A binder for this site has to cover exposed hydrophobic side chains, satisfy backbone polar groups along a strand, and accommodate both acidic and basic residues nearby. The target is a type II toxin-antitoxin system ParE-like toxin domain-containing protein from Bacillota, and the binder is an antibody Fv. Nothing here is measured: all structures and outcomes are computed predictions.

Target sequence: MYELVVLNSAAKQLSKFDKPVRNKIIAVLGEIAANPFIGDRLKGDLATLYSYHLKAAGVEYRIAYQIKEQEVVVIVM

Starting design: VH: EVQLVQSGAEVKKPGASVKVSCKASGYNFTKHPIHWVRQAPGQGLEWIGYIFVMFDSNTYRRKFQGRVTMTADTSTSTVYMELSSLRSEDTAVYYCARLYLGGDDDDPSDYWGQGTLVTVSS VL: DVQVTQSPSSLSASVGDRVTITCRSSQSVDDSGGGNDLSWYLHKPGKAPQLLIYETSNRASGVPDRFSGSGSGTDFTLTISSLQPEDFATYYCQQIDYNRATFGQGTKVEIK

Co-folded model of the target and the binder:
Amino acid sequence: MYELVVLNSAAKQLSKFDKPVRNKIIAVLGEIAANPFIGDRLKGDLATLYSYHLKAAGVEYRIAYQIKEQEVVVIVM
Amino acid sequence: EVQLVQSGAEVKKPGASVKVSCKASGYNFTKHPIHWVRQAPGQGLEWIGYIFVMFDSNTYRRKFQGRVTMTADTSTSTVYMELSSLRSEDTAVYYCARLYLGGDDDDPSDYWGQGTLVTVSS
Amino acid sequence: DVQVTQSPSSLSASVGDRVTITCRSSQSVDDSGGGNDLSWYLHKPGKAPQLLIYETSNRASGVPDRFSGSGSGTDFTLTISSLQPEDFATYYCQQIDYNRATFGQGTKVEIK
């Protein structure tokens, strides 16, 4: 539903992960694009951001993103 | 060394479609968006959109939404831009490019294809 | 959609002249390395466009010192401090807004 926009800095982070981890994160990005409200809305100065938590290969990861005009903009992990 | 090599010039009639190819080499093309930009005779540069293969993410300028489709073939490292329902005002040189998008970047460089002339005439 | 307007549309100048081209955007540029950026391009007939300035004021590799960029917010300037014969070209400003690019209409610089 939402268009996925991956900023250059986030894309570089993702390219550095091992392929199994990267592929799982990419799959999660697809789920967020389908329904971006599954993440947690942040408070205070970060109120325009959402965070989604996932576990891959025994490690906890967080995806920070924002929703802008039918787009999910991926910022950082 | 990054290279983008495009297919040759095309002549089309109004109402037809054109599909321009852009073969990337010298880097993993799936990790960077490939943008398309055109220039009609006597006009400026006009951004059409991009394809970001790694994320299956395509973004088109609103003006072209519904008429443009960008695809990729990872086995040949090639991106395609197809523009349908051609009109004479679509006559232009079409470029593929890996644009510098800003942010934390080790390589603040652009890479452009050589351009493909598409002529739409009756 | 972001709109970007350049001024002037064309100009004629002599070798050695100082040339100033301005660029105005409908949306403020965020220079913090996020989703917004302002760049300048040079385009000569028969050649692909060439990046001159990125992130408002940084010269791309191989770009001579006579080219400089400045500005903030919605108003930006490209300056050529001493125009050279090879500088006849059309110049474009470009705003990146969350991976979407918008080019200005261009400024044609002609050498007398």

Numbering runs sequentially along each chain rather than by an antibody scheme. In the starting model, heavy-chain F55 lies against target V6, A11, L14, I26 and L29, while light-chain R100 forms salt bridges with target E3 and E71. Each mutant is built on the running best and compared with it.

The first mutant carries light-chain Y98->R in CDR-L3, where the tyrosine rests on target L7, K68 and V73. The substitution is predicted to be advantageous and enters the running best. The arginine keeps the V73 contact and forms salt bridges with target E69 and E71. It probably suits this boundary between nonpolar and acidic surface because it combines an aliphatic stem with a charged tip.

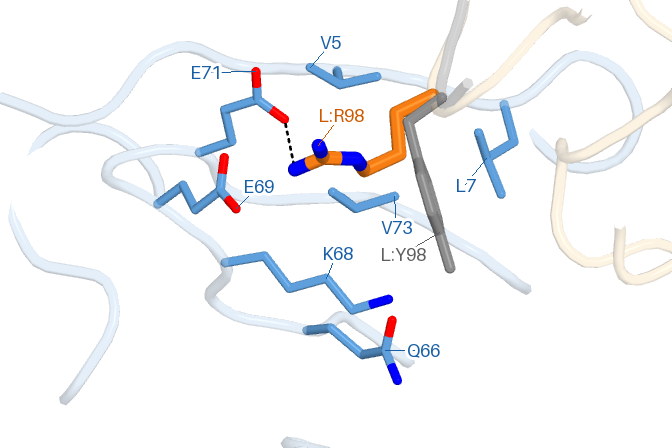
Light-chain Y98->R, with the old side chain gray, the new one orange, and target residues including E69, E71 and V73 blue. Here and below, any dashes link polar atoms that lie close in one sampled model; the description keeps to bonds found in a majority of the models.

Light-chain G33->F adds a ring at a CDR-L1 position that has no stable contact with the target. It is expected to help and is carried forward. The phenylalanine settles against target L49, Q66 and I75, so the gain likely comes from burying largely nonpolar surface that glycine cannot reach.

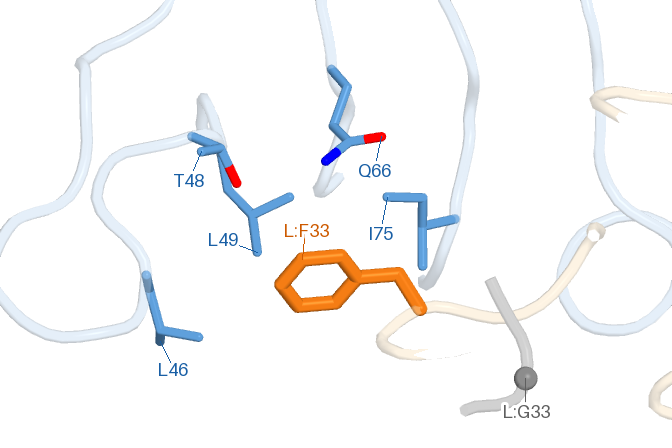
Light-chain G33->F near target L49, Q66 and I75, with the old binder superimposed on the new pose.

Light-chain R98->K replaces an arginine that, in the running best, touches target K68 and V73 and pairs with E71. The exchange is predicted to be damaging. Lysine retains only the V73 contact, and heavy-chain K31 loses a hydrogen bond to the backbone of target S15. Positive charge alone appears insufficient, perhaps because pairing with E71 requires the reach and breadth of the guanidinium group.

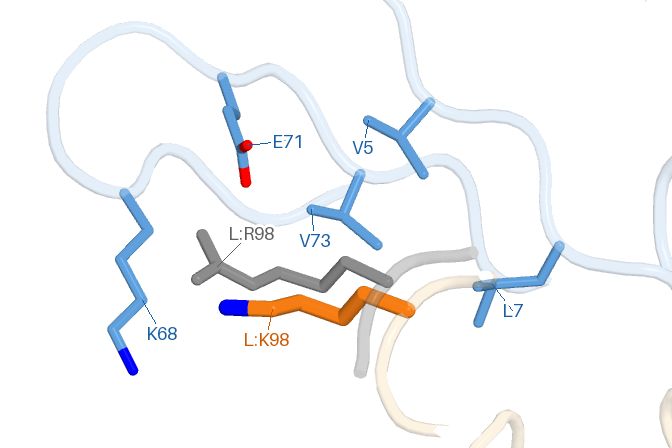
Light-chain R98->K beside target K68, E71 and V73.

Light-chain R98->Y returns the starting residue to this position beside target K68, E71 and V73, now with light-chain F33 present. The reversion is expected to hurt. Tyrosine touches target L7 and V73 but cannot form the salt bridge, which suggests that the charge pair still matters after the CDR-L1 change.

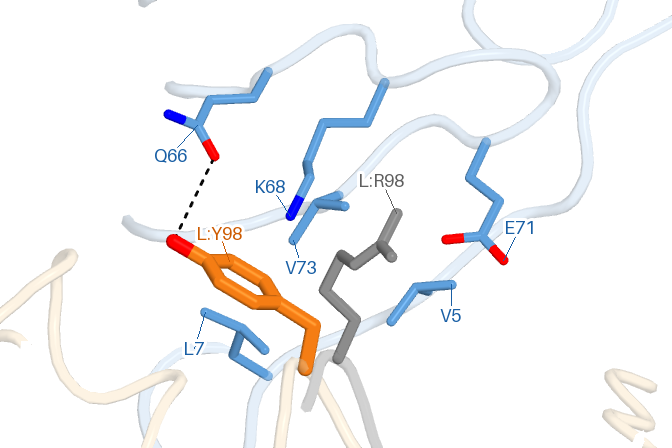
Light-chain R98->Y with target L7, E71 and V73.

With light-chain R98->V, a short, branched side chain takes the place of the same arginine. This mutant is predicted to be strongly damaging, and arginine stays. Valine touches target L7 and V73, as tyrosine does, but other contacts disappear: heavy-chain K31 loses its hydrogen bond to target S15, heavy-chain M54 leaves S15, and light-chain R100 no longer pairs with target E3. These wider losses may explain the larger penalty.

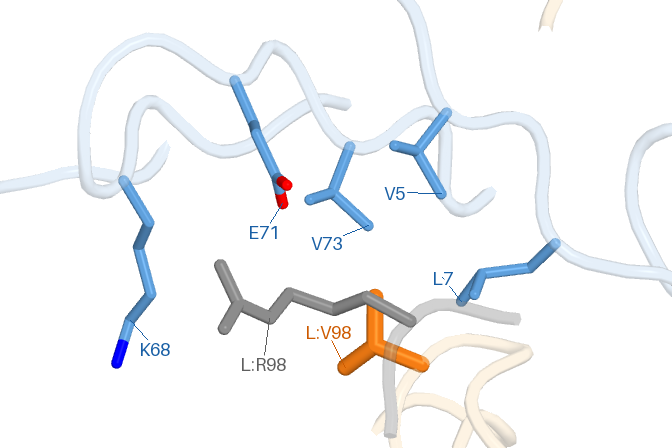
Light-chain R98->V alongside target L7, E71 and V73.

Heavy-chain G102->A adds a methyl group in CDR-H3, where the glycine backbone hydrogen-bonds to target N8. The substitution is predicted to be tolerated, with no clear gain, and is not kept. The backbone bond persists. Heavy-chain G103 and D104 gain hydrogen bonds to target K12 and N8, respectively, while some contact with target S15 is lost, so the changes may cancel.

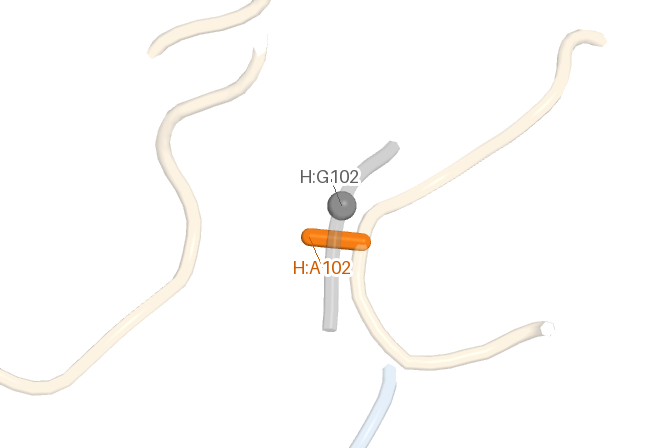
Heavy-chain G102->A, with no target residue near enough to be drawn.

In heavy-chain K31->Q + Y50->I, the original CDR-H1 lysine touches target S15, hydrogen-bonds to its backbone and sits near the like charge of target R22. The CDR-H2 tyrosine only grazes target V5. The pair is expected to hurt considerably and is set aside. Glutamine touches S15 without the hydrogen bond, isoleucine makes no lasting target contact, and heavy-chain D104 loses its salt bridge to target K12. The tyrosine may support the neighbouring loops, but the effects of the substitutions cannot be separated.

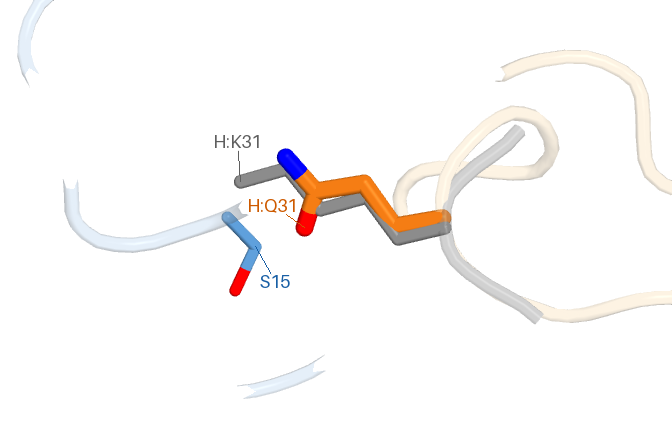
Heavy-chain K31->Q next to target S15.

Light-chain N99->P alters a CDR-L3 residue that lies against target V5 and hydrogen-bonds to the backbone of target V6. Proline is predicted to be severely damaging and is not retained. The mutant has no reliable modelled pose, so its contacts cannot be read. Plausibly, proline both removes the amide that fits against the target strand and restricts the shape of the loop.

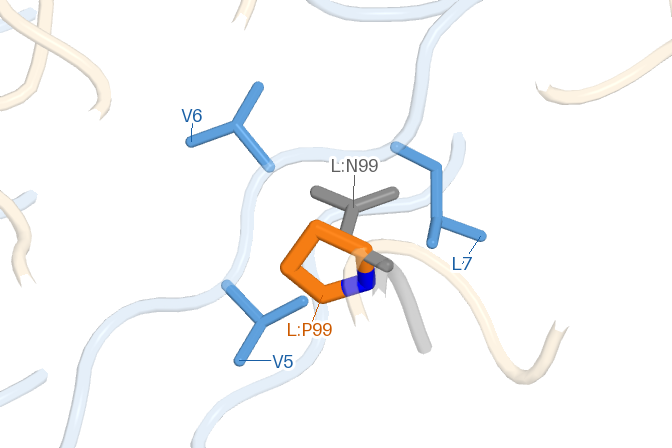
Light-chain N99->P overlaid on the earlier design's pose, with target V5, V6 and L7.

Light-chain F33->Y + R98->E changes both the ring on target L49, Q66 and I75 and the arginine paired with target E71. Together they are expected to hurt greatly, leaving the running best unchanged. Tyrosine keeps L49 and I75 but loses Q66. Glutamate forms a salt bridge with target K68, yet lies close to the negative charge of E71. Repulsion there would agree with the other results at this position, although the added hydroxyl may also contribute.

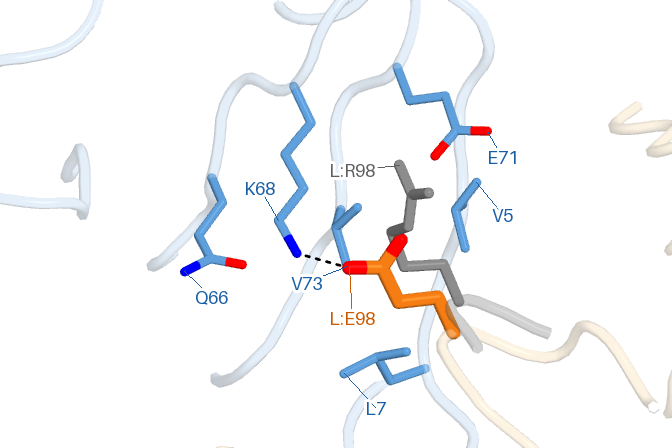
Light-chain R98->E among target K68, E71 and V73.

Heavy-chain K31->E + S57->I reverses the charge beside target S15 and R22 and replaces a CDR-H2 serine that hydrogen-bonds to the backbone of target L4. This mutant is predicted to be advantageous, and both substitutions join the running best. Glutamate still touches S15, and isoleucine rests on L4. The hydrogen bonds of the old residues are lost, as is that between heavy-chain T59 and target E3. Reduced repulsion near R22, new hydrophobic contact, or both may outweigh these losses; neither substitution is tested alone.

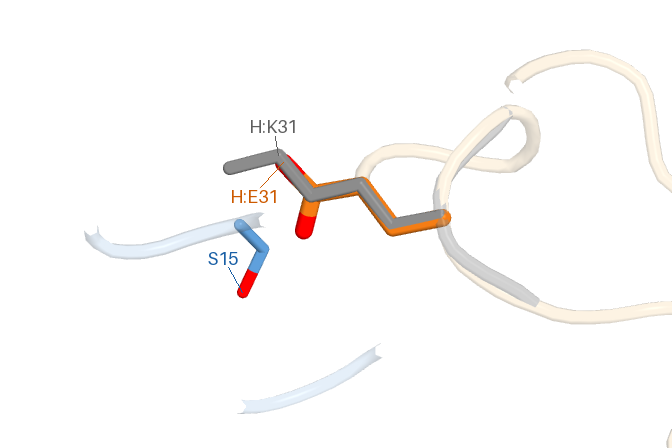
Heavy-chain K31->E beside target S15.

Heavy-chain M54->E puts an acid in CDR-H2, where methionine contacts target S15 and R22. The predicted effect is neutral, so methionine remains. Glutamate forms a salt bridge with R22 and touches target I26, but heavy-chain E31 loses contact with S15 and heavy-chain F55 with target A11. The new charge pair seems only to offset the lost packing.

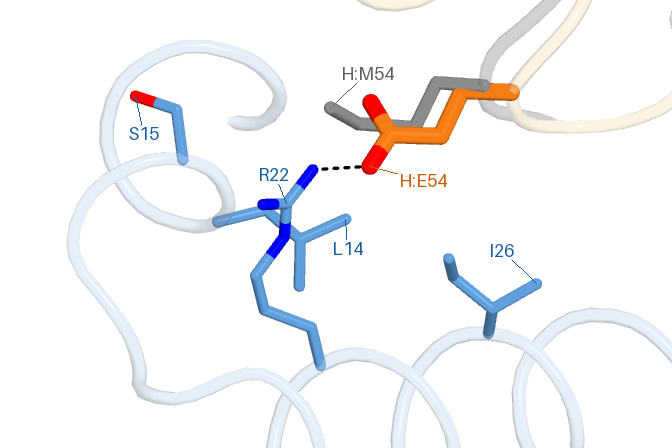
Heavy-chain M54->E with target S15, R22 and I26.

Heavy-chain I57->F + light-chain R98->H replaces the isoleucine on target L4 and an arginine that now pairs with target E69 and E71, touches K68 and V73, and hydrogen-bonds to the K68 backbone. The combination is predicted to be highly damaging and is dropped. Phenylalanine still contacts L4, whereas histidine touches only target L7 and V73. Loss of the salt bridges is a likely cause, given the earlier single substitutions, though a cost from the bulkier heavy-chain residue cannot be excluded.

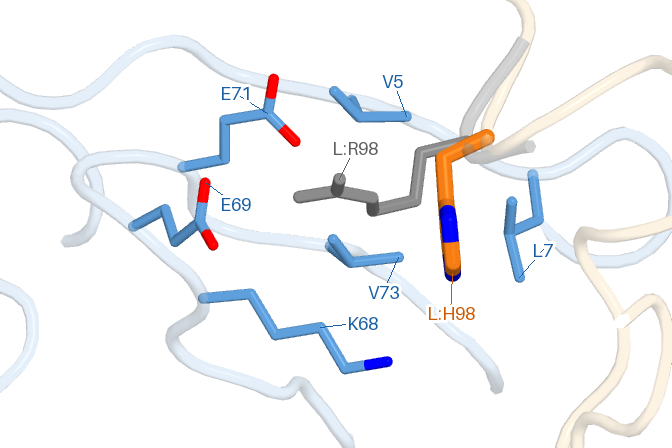
Light-chain R98->H near target L7, E69, E71 and V73.

Heavy-chain G103->V + light-chain N99->V changes a CDR-H3 glycine in glancing contact with target N8 and the asparagine that engages target V5 and V6. The mutant is expected to hurt and is not carried forward. The heavy-chain valine merely brushes N8, and the light-chain valine skims V5 and V6 without a hydrogen bond. Heavy-chain G102 also loses its bond to N8, and heavy-chain D106 its salt bridge to target K12. A looser strand contact or a disturbed CDR-H3 could be responsible.

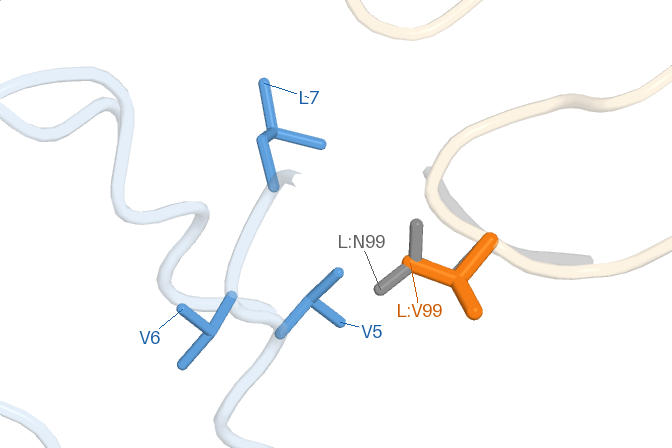
Light-chain N99->V beside target V5, V6 and L7.

Light-chain F33->W + N99->Y enlarges both the ring that now covers target L46, L49 and I75 and the residue against target V5 and V6. A strongly damaging effect is predicted, and neither substitution is kept. Tryptophan preserves the ring's contacts and adds target Q66, while tyrosine hydrogen-bonds to the backbone of target V6 and N8 and shifts its packing from V5 to V6 and L7. Heavy-chain M54 loses contact with target R22. These contacts do not readily explain so large a penalty.

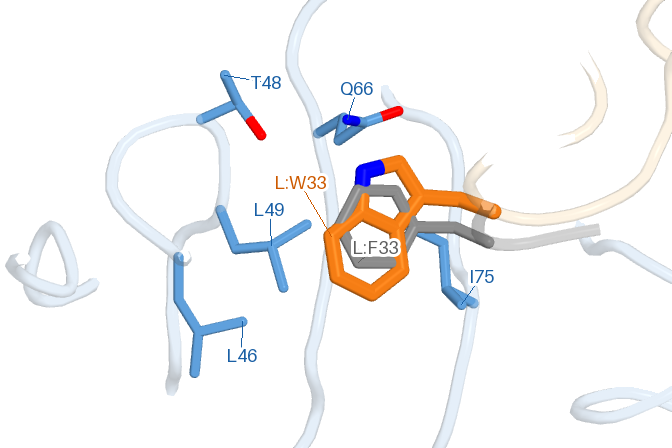
Light-chain F33->W with target L46, L49, Q66 and I75.

Light-chain T56->A trims a CDR-L2 residue that has no persistent target contact. It is predicted to be tolerated, without benefit, and the running best stands. Alanine likewise stays clear of the target, which probably accounts for the unchanged outcome, although contacts elsewhere with target N8, R22 and L46 lapse.

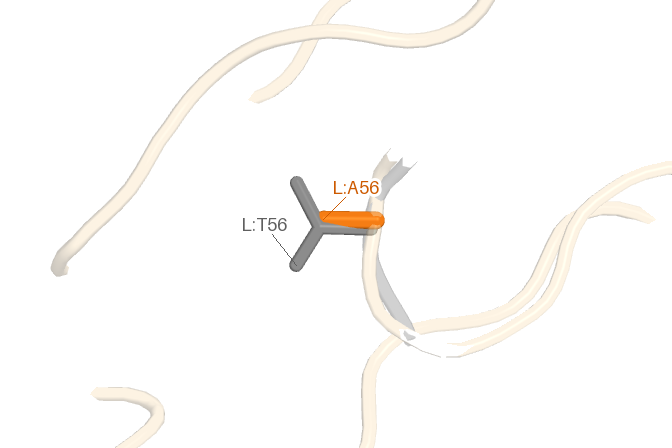
Light-chain T56->A, with no target residue within drawing distance.

The overall best design carries heavy-chain K31->E + S57->I and light-chain G33->F + Y98->R. It is predicted to be far better than the starting design, and its interface is modelled with confidence.

Final design: VH: EVQLVQSGAEVKKPGASVKVSCKASGYNFTEHPIHWVRQAPGQGLEWIGYIFVMFDINTYRRKFQGRVTMTADTSTSTVYMELSSLRSEDTAVYYCARLYLGGDDDDPSDYWGQGTLVTVSS VL: DVQVTQSPSSLSASVGDRVTITCRSSQSVDDSFGGNDLSWYLHKPGKAPQLLIYETSNRASGVPDRFSGSGSGTDFTLTISSLQPEDFATYYCQQIDRNRATFGQGTKVEIK

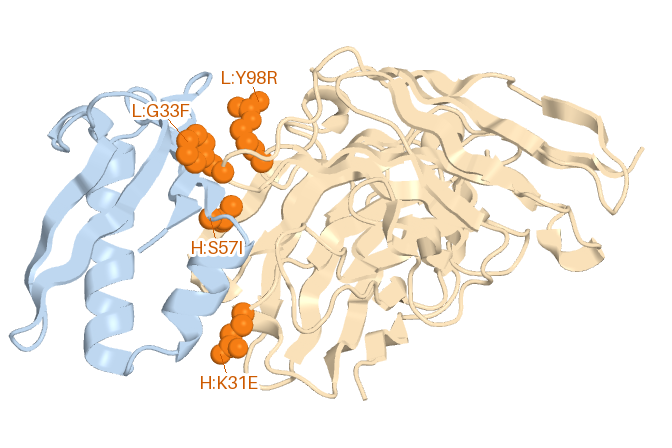
The final complex, with the target pale blue, the binder pale orange, and side chains that differ from the start as orange spheres.

The predictions favor hydrophobic contact on both nonpolar patches: light-chain F33 on target L46, L49 and I75, and heavy-chain F55, which is never varied, on the surface around target L14 and I26. At the acidic edge formed by target E3, E69 and E71, they favor light-chain R98 alongside the unchanged light-chain R100. The target strand is best served by the compact amide of light-chain N99, while heavy-chain D104 and D106 supply negative charge to target K12. Acidic heavy-chain E31 and aliphatic heavy-chain I57 are favored as a pair.

The predictions argue against replacing light-chain R98, even with lysine, and against proline in place of light-chain N99. Valine or tyrosine at that asparagine, and larger rings at light-chain F33, are also suspect, although they appear only in double mutants. Added contacts alone do not ensure a predicted gain; the favored design covers more nonpolar surface while keeping its arginine salt bridges and its asparagine against the strand.